Student: The target is a DRBM domain-containing protein from Euthyneura, possibly just one domain of it.

Target sequence: MSNVARAKDLSNKHPVSALMELCNRRRWGPPIFTVVEESGPDHKKTFLFKVKINNVEYQPASASLNKKTAKAQCATVCLQEMGLLPRDPPT

Starting binder: SKEEEEEELKQFADEIFDYFLKNGEEGLSAYYEELQSKGELSELQERVFFKVIYFLYFYDDEDDPETMKIKRKEWMEEIMAEVRELLRRQQ

The predicted pose of the binder on its target:
Amino acid sequence: MSNVARAKDLSNKHPVSALMELCNRRRWGPPIFTVVEESGPDHKKTFLFKVKINNVEYQPASASLNKKTAKAQCATVCLQEMGLLPRDPPT
Amino acid sequence: SKEEEEEELKQFADEIFDYFLKNGEEGLSAYYEELQSKGELSELQERVFFKVIYFLYFYDDEDDPETMKIKRKEWMEEIMAEVRELLRRQQ
Repeated sequence: MSNVARAKDLSNKHPVSALMELCNRRRWGPPIFTVVEESGPDHKKTFLFKVKINNVEYQPASASLNKKTAKAQCATVCLQEMGLLPRDPPT
Repeated sequence: SKEEEEEELKQFADEIFDYFLKNGEEGLSAYYEELQSKGELSELQERVFFKVIYFLYFYDDEDDPETMKIKRKEWMEEIMAEVRELLRRQQ
């Protein structure tokens, strides 16, 4: 098992899948996604999620238009904070 | 026996699915943390818990009860295929 192979697997996968596989290989237990906020009218609801792994919580800066995207944003932020995915450049 | 252990792990996976359907994501997180803190998760049980959570979050919770029942059956078959392989490798 090598970090290079794990990083390659993470970049080729959906962010939630990548995070799950990372946590499994590291034996950190599963990532747990929980809703922080659901806002707006039913036809324009936005969702903010956080994810907890290894007793650390990660949360994106902004809400998303559906739960699937909100969870993916959590996973992406988490992987970026760990240095396993590149971060977007600051504007 | 391996047959007994396989059946126990299948029942454990079903219990996790039922727990999620009754208590949601936050409840499932609390359940996992309780079992882990008590040292009540074997290595194989940890893997089963992880696979159930993977399926539950990867496909998200948009589905009606009948669709979820069908997906759960398919997910269980995949989980048990992995359990059987893991049990085989332990020899």

Tutor: All structures and effects of sequence changes here are computed predictions, not measurements.

Student: If the binder carries E25Q and E43D, does its predicted binding get stronger?

Tutor: No, it stays about the same, so the starting design remains the reference. Binder E25 loses its salt bridge to target K71, with Q25 only grazing I32 and F33, and the shorter D43 gives up a salt bridge to target R27. Neither pairing seems essential here.

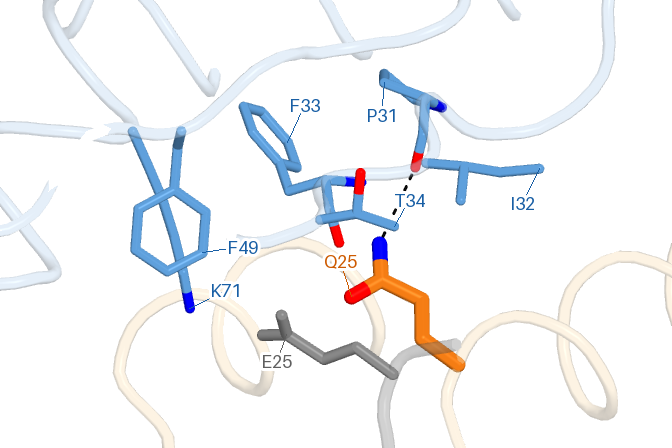
E25Q near target I32, F33 and K71, with the old side chain gray, the new one orange and target residues blue. Throughout, dashed lines are the polar contacts of just the one model drawn; the description keeps to bonds found in a majority of the models.

Student: Do Y32M and R47D reduce predicted binding?

Tutor: No, it holds. In the binder's second helix, Y32 lies against target G29 and P30, while methionine shifts to P30 and I32, trading one nonpolar contact for another. Position 47 only brushes target N24 with either charge.

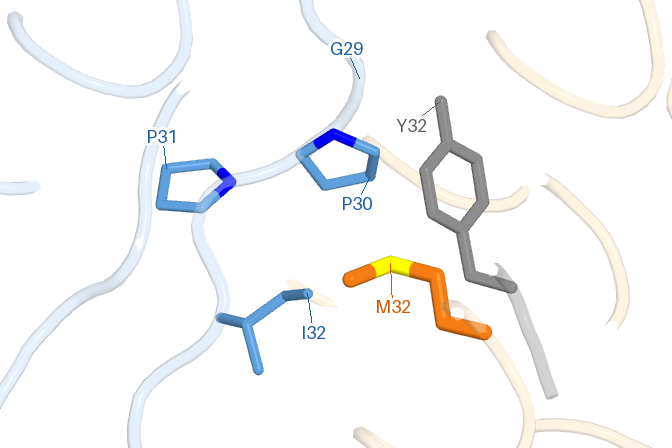
Y32M with target G29, P30 and I32.

Student: My colleague expects the variant with E26H and Y54E to bind more poorly than the reference. Is that the prediction?

Tutor: No, it is comparable. Position 26 hardly reaches target T34 either way. Y54, in the binder's third helix, rests on target S17 and M20, and glutamate keeps only M20, which suggests the ring adds little.

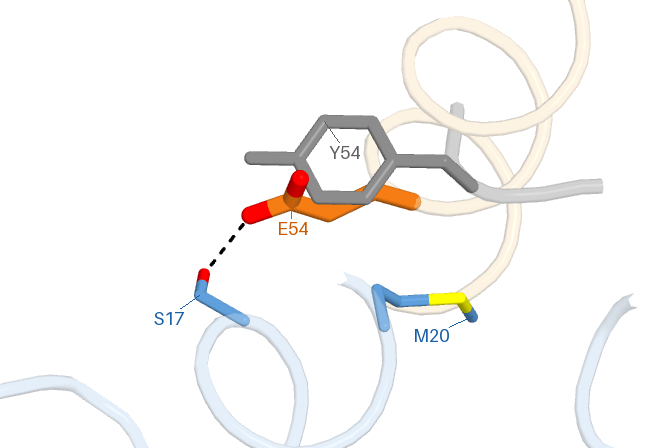
Y54E with target S17 and M20.

Student: With E43D and F50N, is binding predicted to strengthen?

Tutor: No, it weakens, and no reliable bound arrangement emerges. Binder F50 normally covers target M20, C23, N24, G29 and P30, where a helix meets a loop. E43D was tolerated earlier, so the likelier cause is a small, polar asparagine on this largely nonpolar patch.

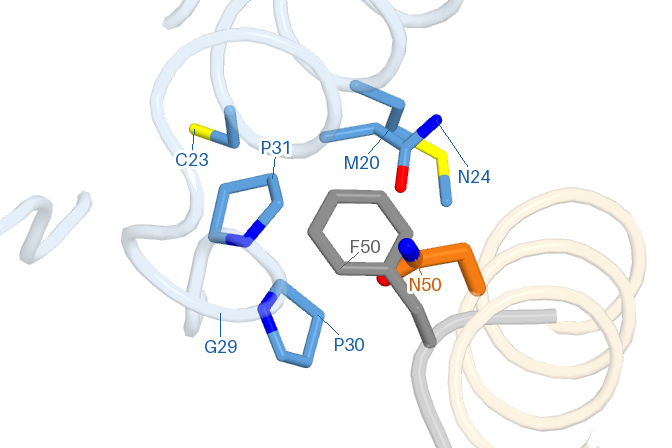
F50N with target M20, C23, N24, G29 and P30.

Student: Do Y57I and D60W lower the predicted affinity?

Tutor: No, it is about level. Binder Y57 barely reaches target K71, whereas isoleucine settles against V16 and F33. Loop residue D60 skims target K68 and K71, and tryptophan finds no lasting partner. Binder F58 gains target V16 and binder E62 pairs with target K67, but the added contacts bring no net benefit.

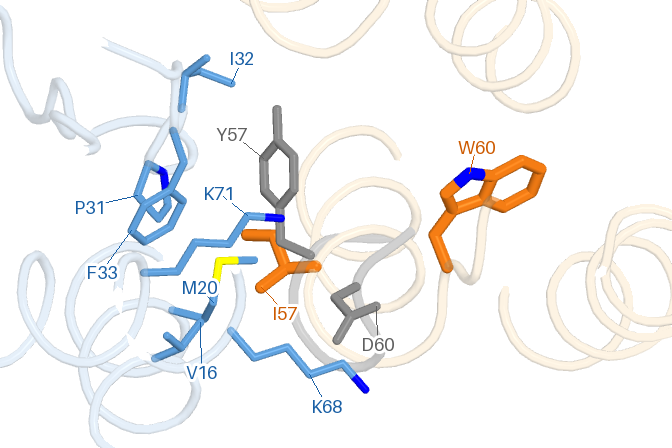
Y57I and D60W with target V16, F33, K68 and K71.

Student: Is my colleague right to expect poorer binding with Y57D and F58Q?

Tutor: No, predicted binding is similar, and the reference is unchanged. D57 forms a salt bridge with target K71, while Q58 loses the contact F58 makes with target H14. The gain may offset the loss, or both may be minor.

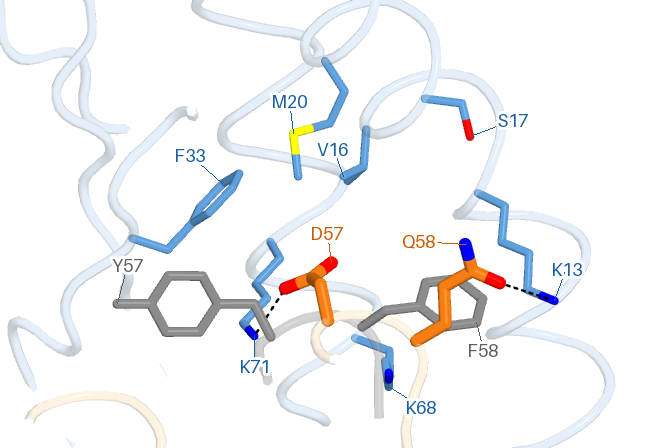
Y57D and F58Q with target V16, S17 and K71.

Student: Would Y32W and F58M tighten binding in the prediction?

Tutor: Yes, and this variant becomes the reference. W32 lies on target P30 and I32 instead of G29 and P30, and flexible M58 adds target V16 to H14. Binder S29 leaves I32, but binder F49 meets P30, E25 pairs with K67, and Y57 hydrogen-bonds to the backbone of P31. Better nonpolar fit is plausible, though neither change can be credited alone.

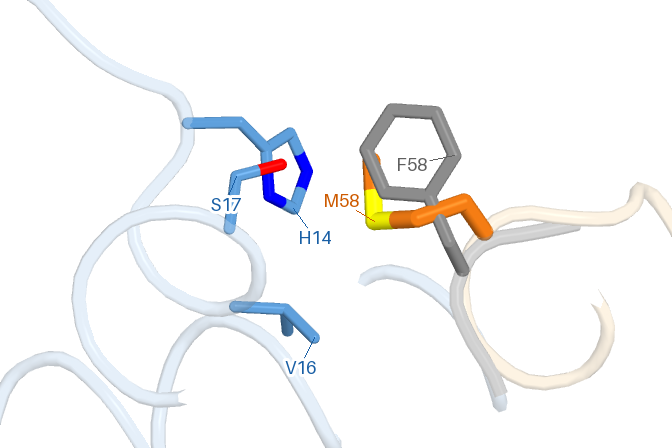
F58M with target H14, V16 and S17.

Student: Do R47L and F50D cut predicted binding?

Tutor: Yes, sharply, leaving no trustworthy placement of the binder. R47 only grazes target N24 and has already tolerated replacement. F50D is the stronger suspect, since burying a charge against target M20 and P30 should be costly.

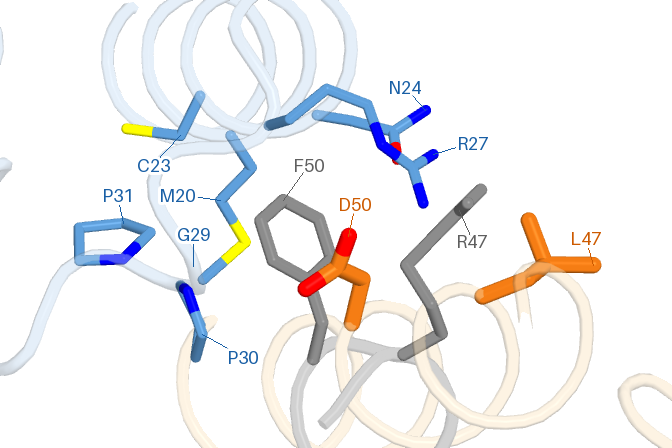
F50D and R47L with target M20, C23, N24 and P30.

Student: My colleague thinks F49E with F50T will bind less well. Do the predictions agree?

Tutor: Yes, it fares far worse, with no dependable docking. Both binder rings lie on target P30, and F50 covers the neighboring helix too. Two polar replacements probably strip away that cover, though their shares cannot be separated.

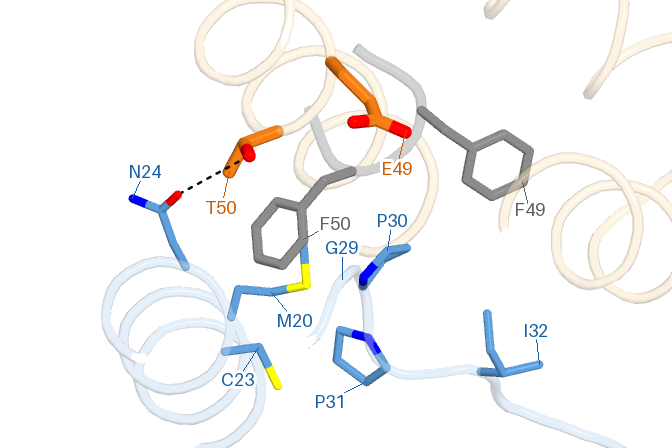
F50T and F49E with target M20, C23, G29 and P30.

Student: Does the binder gain predicted affinity from E43L and F50A?

Tutor: No, it loses a great deal, and its position is again uncertain. E43 has no stable target partner in this reference, which points toward F50A. Alanine is nonpolar but tiny, so the patch around target M20 and P30 apparently needs bulk too.

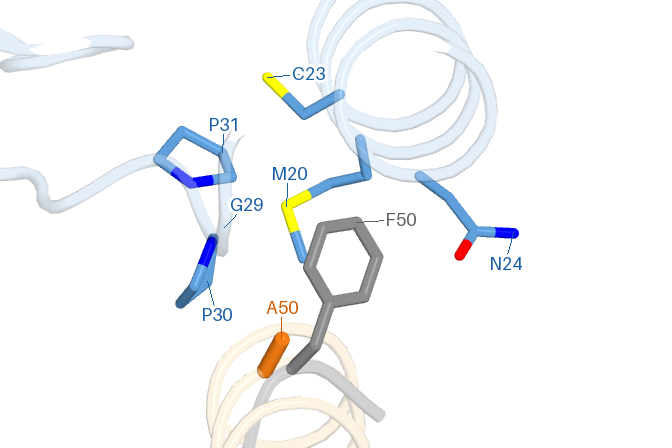
F50A laid onto the earlier design's pose, with target M20, C23, N24 and P30.

Student: Do K51D and Y54G weaken predicted binding?

Tutor: No, they increase it greatly, and both enter the reference. Position 51 makes no lasting target contact before or after. Glycine gives up tyrosine's packing on target S17 and M20, barely grazing M20. Binder L28 gains target I32, W32 moves from I32 to G29, and E46 pairs with R27, while the E25 link to K67 and the I53 contact with P30 disappear.

Removing the ring may let the binder reseat, and D51 may suit the positively charged target. The contacts do not settle which matters.

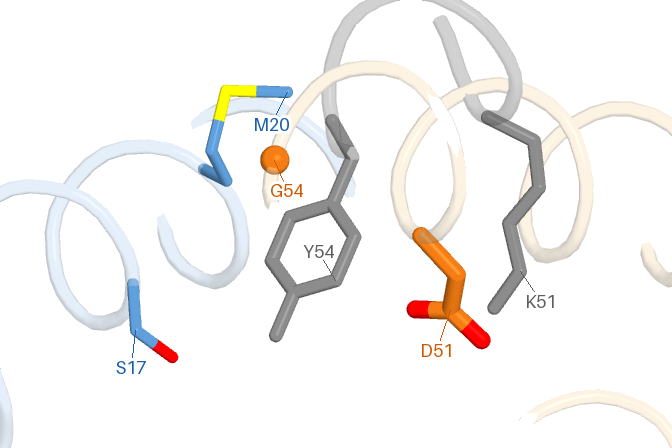
Y54G and K51D with target S17 and M20.

Student: Is the variant with E46N and F50M predicted to bind more poorly, as my colleague suspects?

Tutor: Yes, it is. N46 trades a salt bridge with target R27 for a hydrogen bond to N24. M50 touches the same target residues as F50, though perhaps less snugly than a flat ring. Binder Y57 also leaves target K71, and D61 switches from K68 to K67. This pair alone cannot assign the blame.

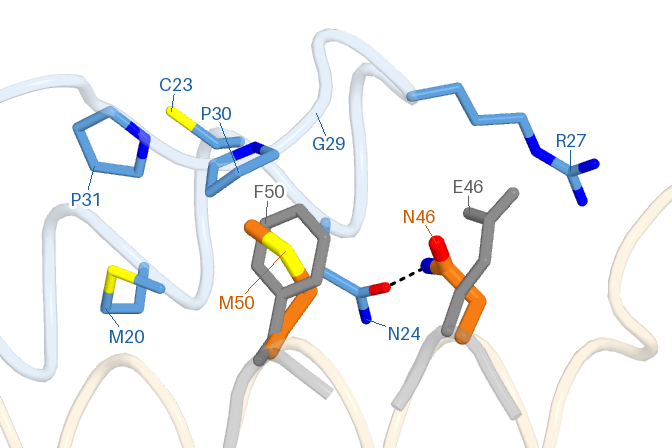
F50M and E46N with target M20, N24, R27 and P30.

Student: If the binder carries L28F and M58K, does modelled binding improve?

Tutor: No, it weakens greatly. L28 packs against target I32, which the larger phenylalanine scarcely touches. M58 lies on target H14, V16 and S17, whereas lysine keeps H14 and hydrogen-bonds to S17 but loses V16. Lost nonpolar packing at either site could be responsible, despite new contacts from binder I53 and D61.

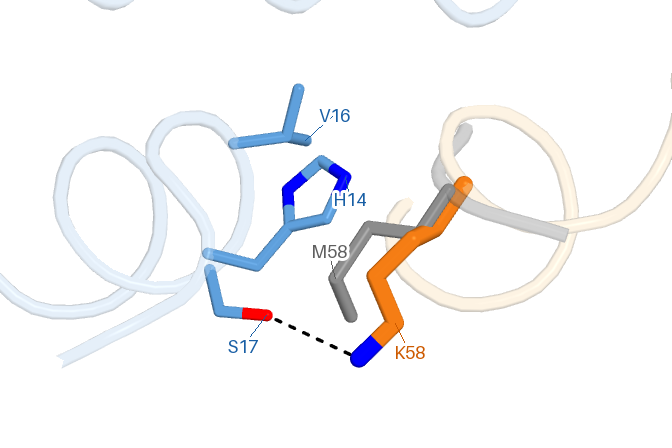
M58K with target H14, V16 and S17.

Student: Do E25D and E62V reduce predicted binding?

Tutor: Yes, they do. D25 keeps the salt bridge to target K71, but valine cannot replace the one between binder loop residue E62 and target K67. Binder D61 also leaves target K68. Weaker attraction to these lysines is a reasonable inference, though shortening residue 25 may contribute.

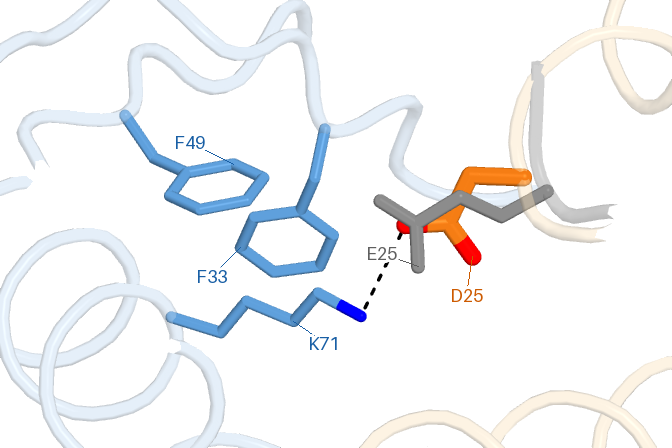
E25D with target F33 and K71.

Student: My colleague expects S29A with E46N to bind less well than the reference. Is that predicted?

Tutor: No, predicted binding is stronger, making this the new reference. A29 touches target I32 more lightly than serine does. N46 gives up the salt bridge to target R27 but packs against it and hydrogen-bonds to both the side chain and backbone of N24. Binder Y57 loses target K71, and M58 loses S17. The amide's bonds may help, although S29A could too. This also casts suspicion on F50M in the earlier pairing with E46N.

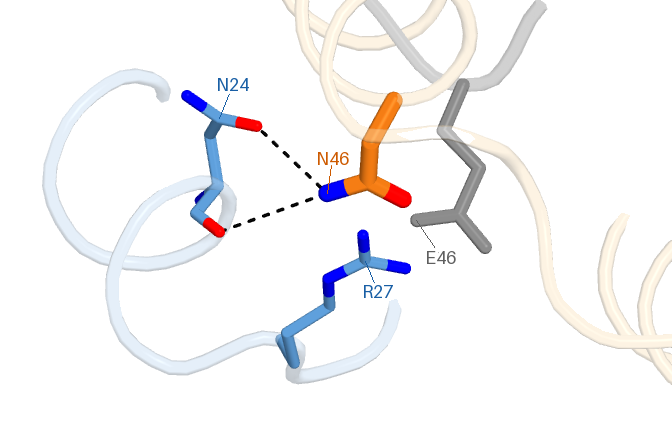
E46N with target N24 and R27.

Student: Would F50M and E82D strengthen predicted binding?

Tutor: No, it falls steeply, so the reference stays. Position 82, in the fourth helix, has no steady target contact either way. M50 keeps the partners of F50, and binder I53 gains target P30, but binder L28 loses P30 and I32, and E40 loses its salt bridge to R27. Methionine probably seats the binder less well, even while touching the same residues.

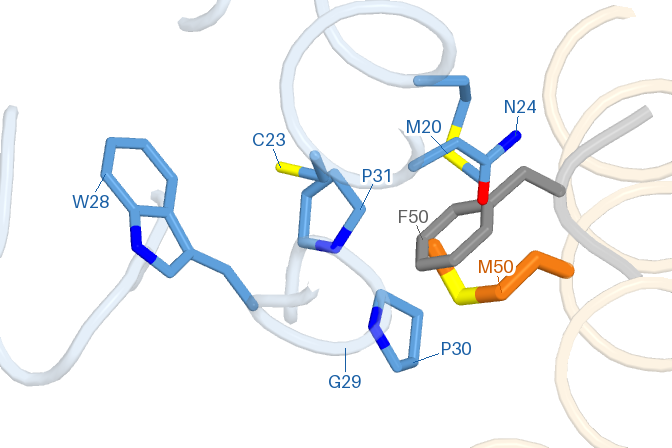
F50M with target M20, C23, N24, G29 and P30.

Student: Which design is best overall?

Tutor: The one carrying S29A, Y32W, E46N, K51D, Y54G and F58M. It is predicted to bind far better than the start, with a confidently modelled interface.

Final binder: SKEEEEEELKQFADEIFDYFLKNGEEGLAAYWEELQSKGELSELQNRVFFDVIGFLYMYDDEDDPETMKIKRKEWMEEIMAEVRELLRRQQ

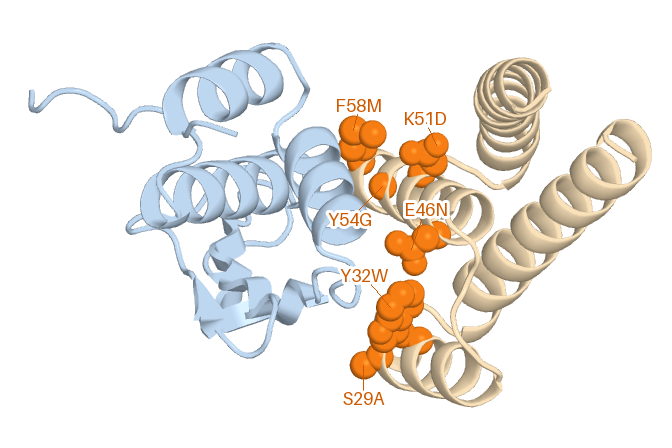
The final complex, with the target pale blue, the binder pale orange and side chains that differ from the start as orange spheres.

Student: What does this target want from a binder?

Tutor: Above all, the predictions favor phenylalanine at binder position 50, covering target M20, C23, N24, G29 and P30. Every variant replacing it fares worse, whether the substitute is small, polar, charged or flexible, though each has a second change.

Around it they favor nonpolar side chains: binder L28, W32 and F49 over the target's P30 region, I53 on M20, Y57 on V16, M20 and F33, and M58 on H14 and V16. Glycine at 54 is favored together with aspartate at 51, and alanine at 29 together with an asparagine at 46 that bonds to target N24.

At the edges, acidic binder residues suit the target's positive charges, with E25 and D60 meeting K71 and E40 meeting R27, although some salt bridges appear dispensable. Besides replacing F50, the predictions argue against combining L28F with M58K, or E25D with E62V.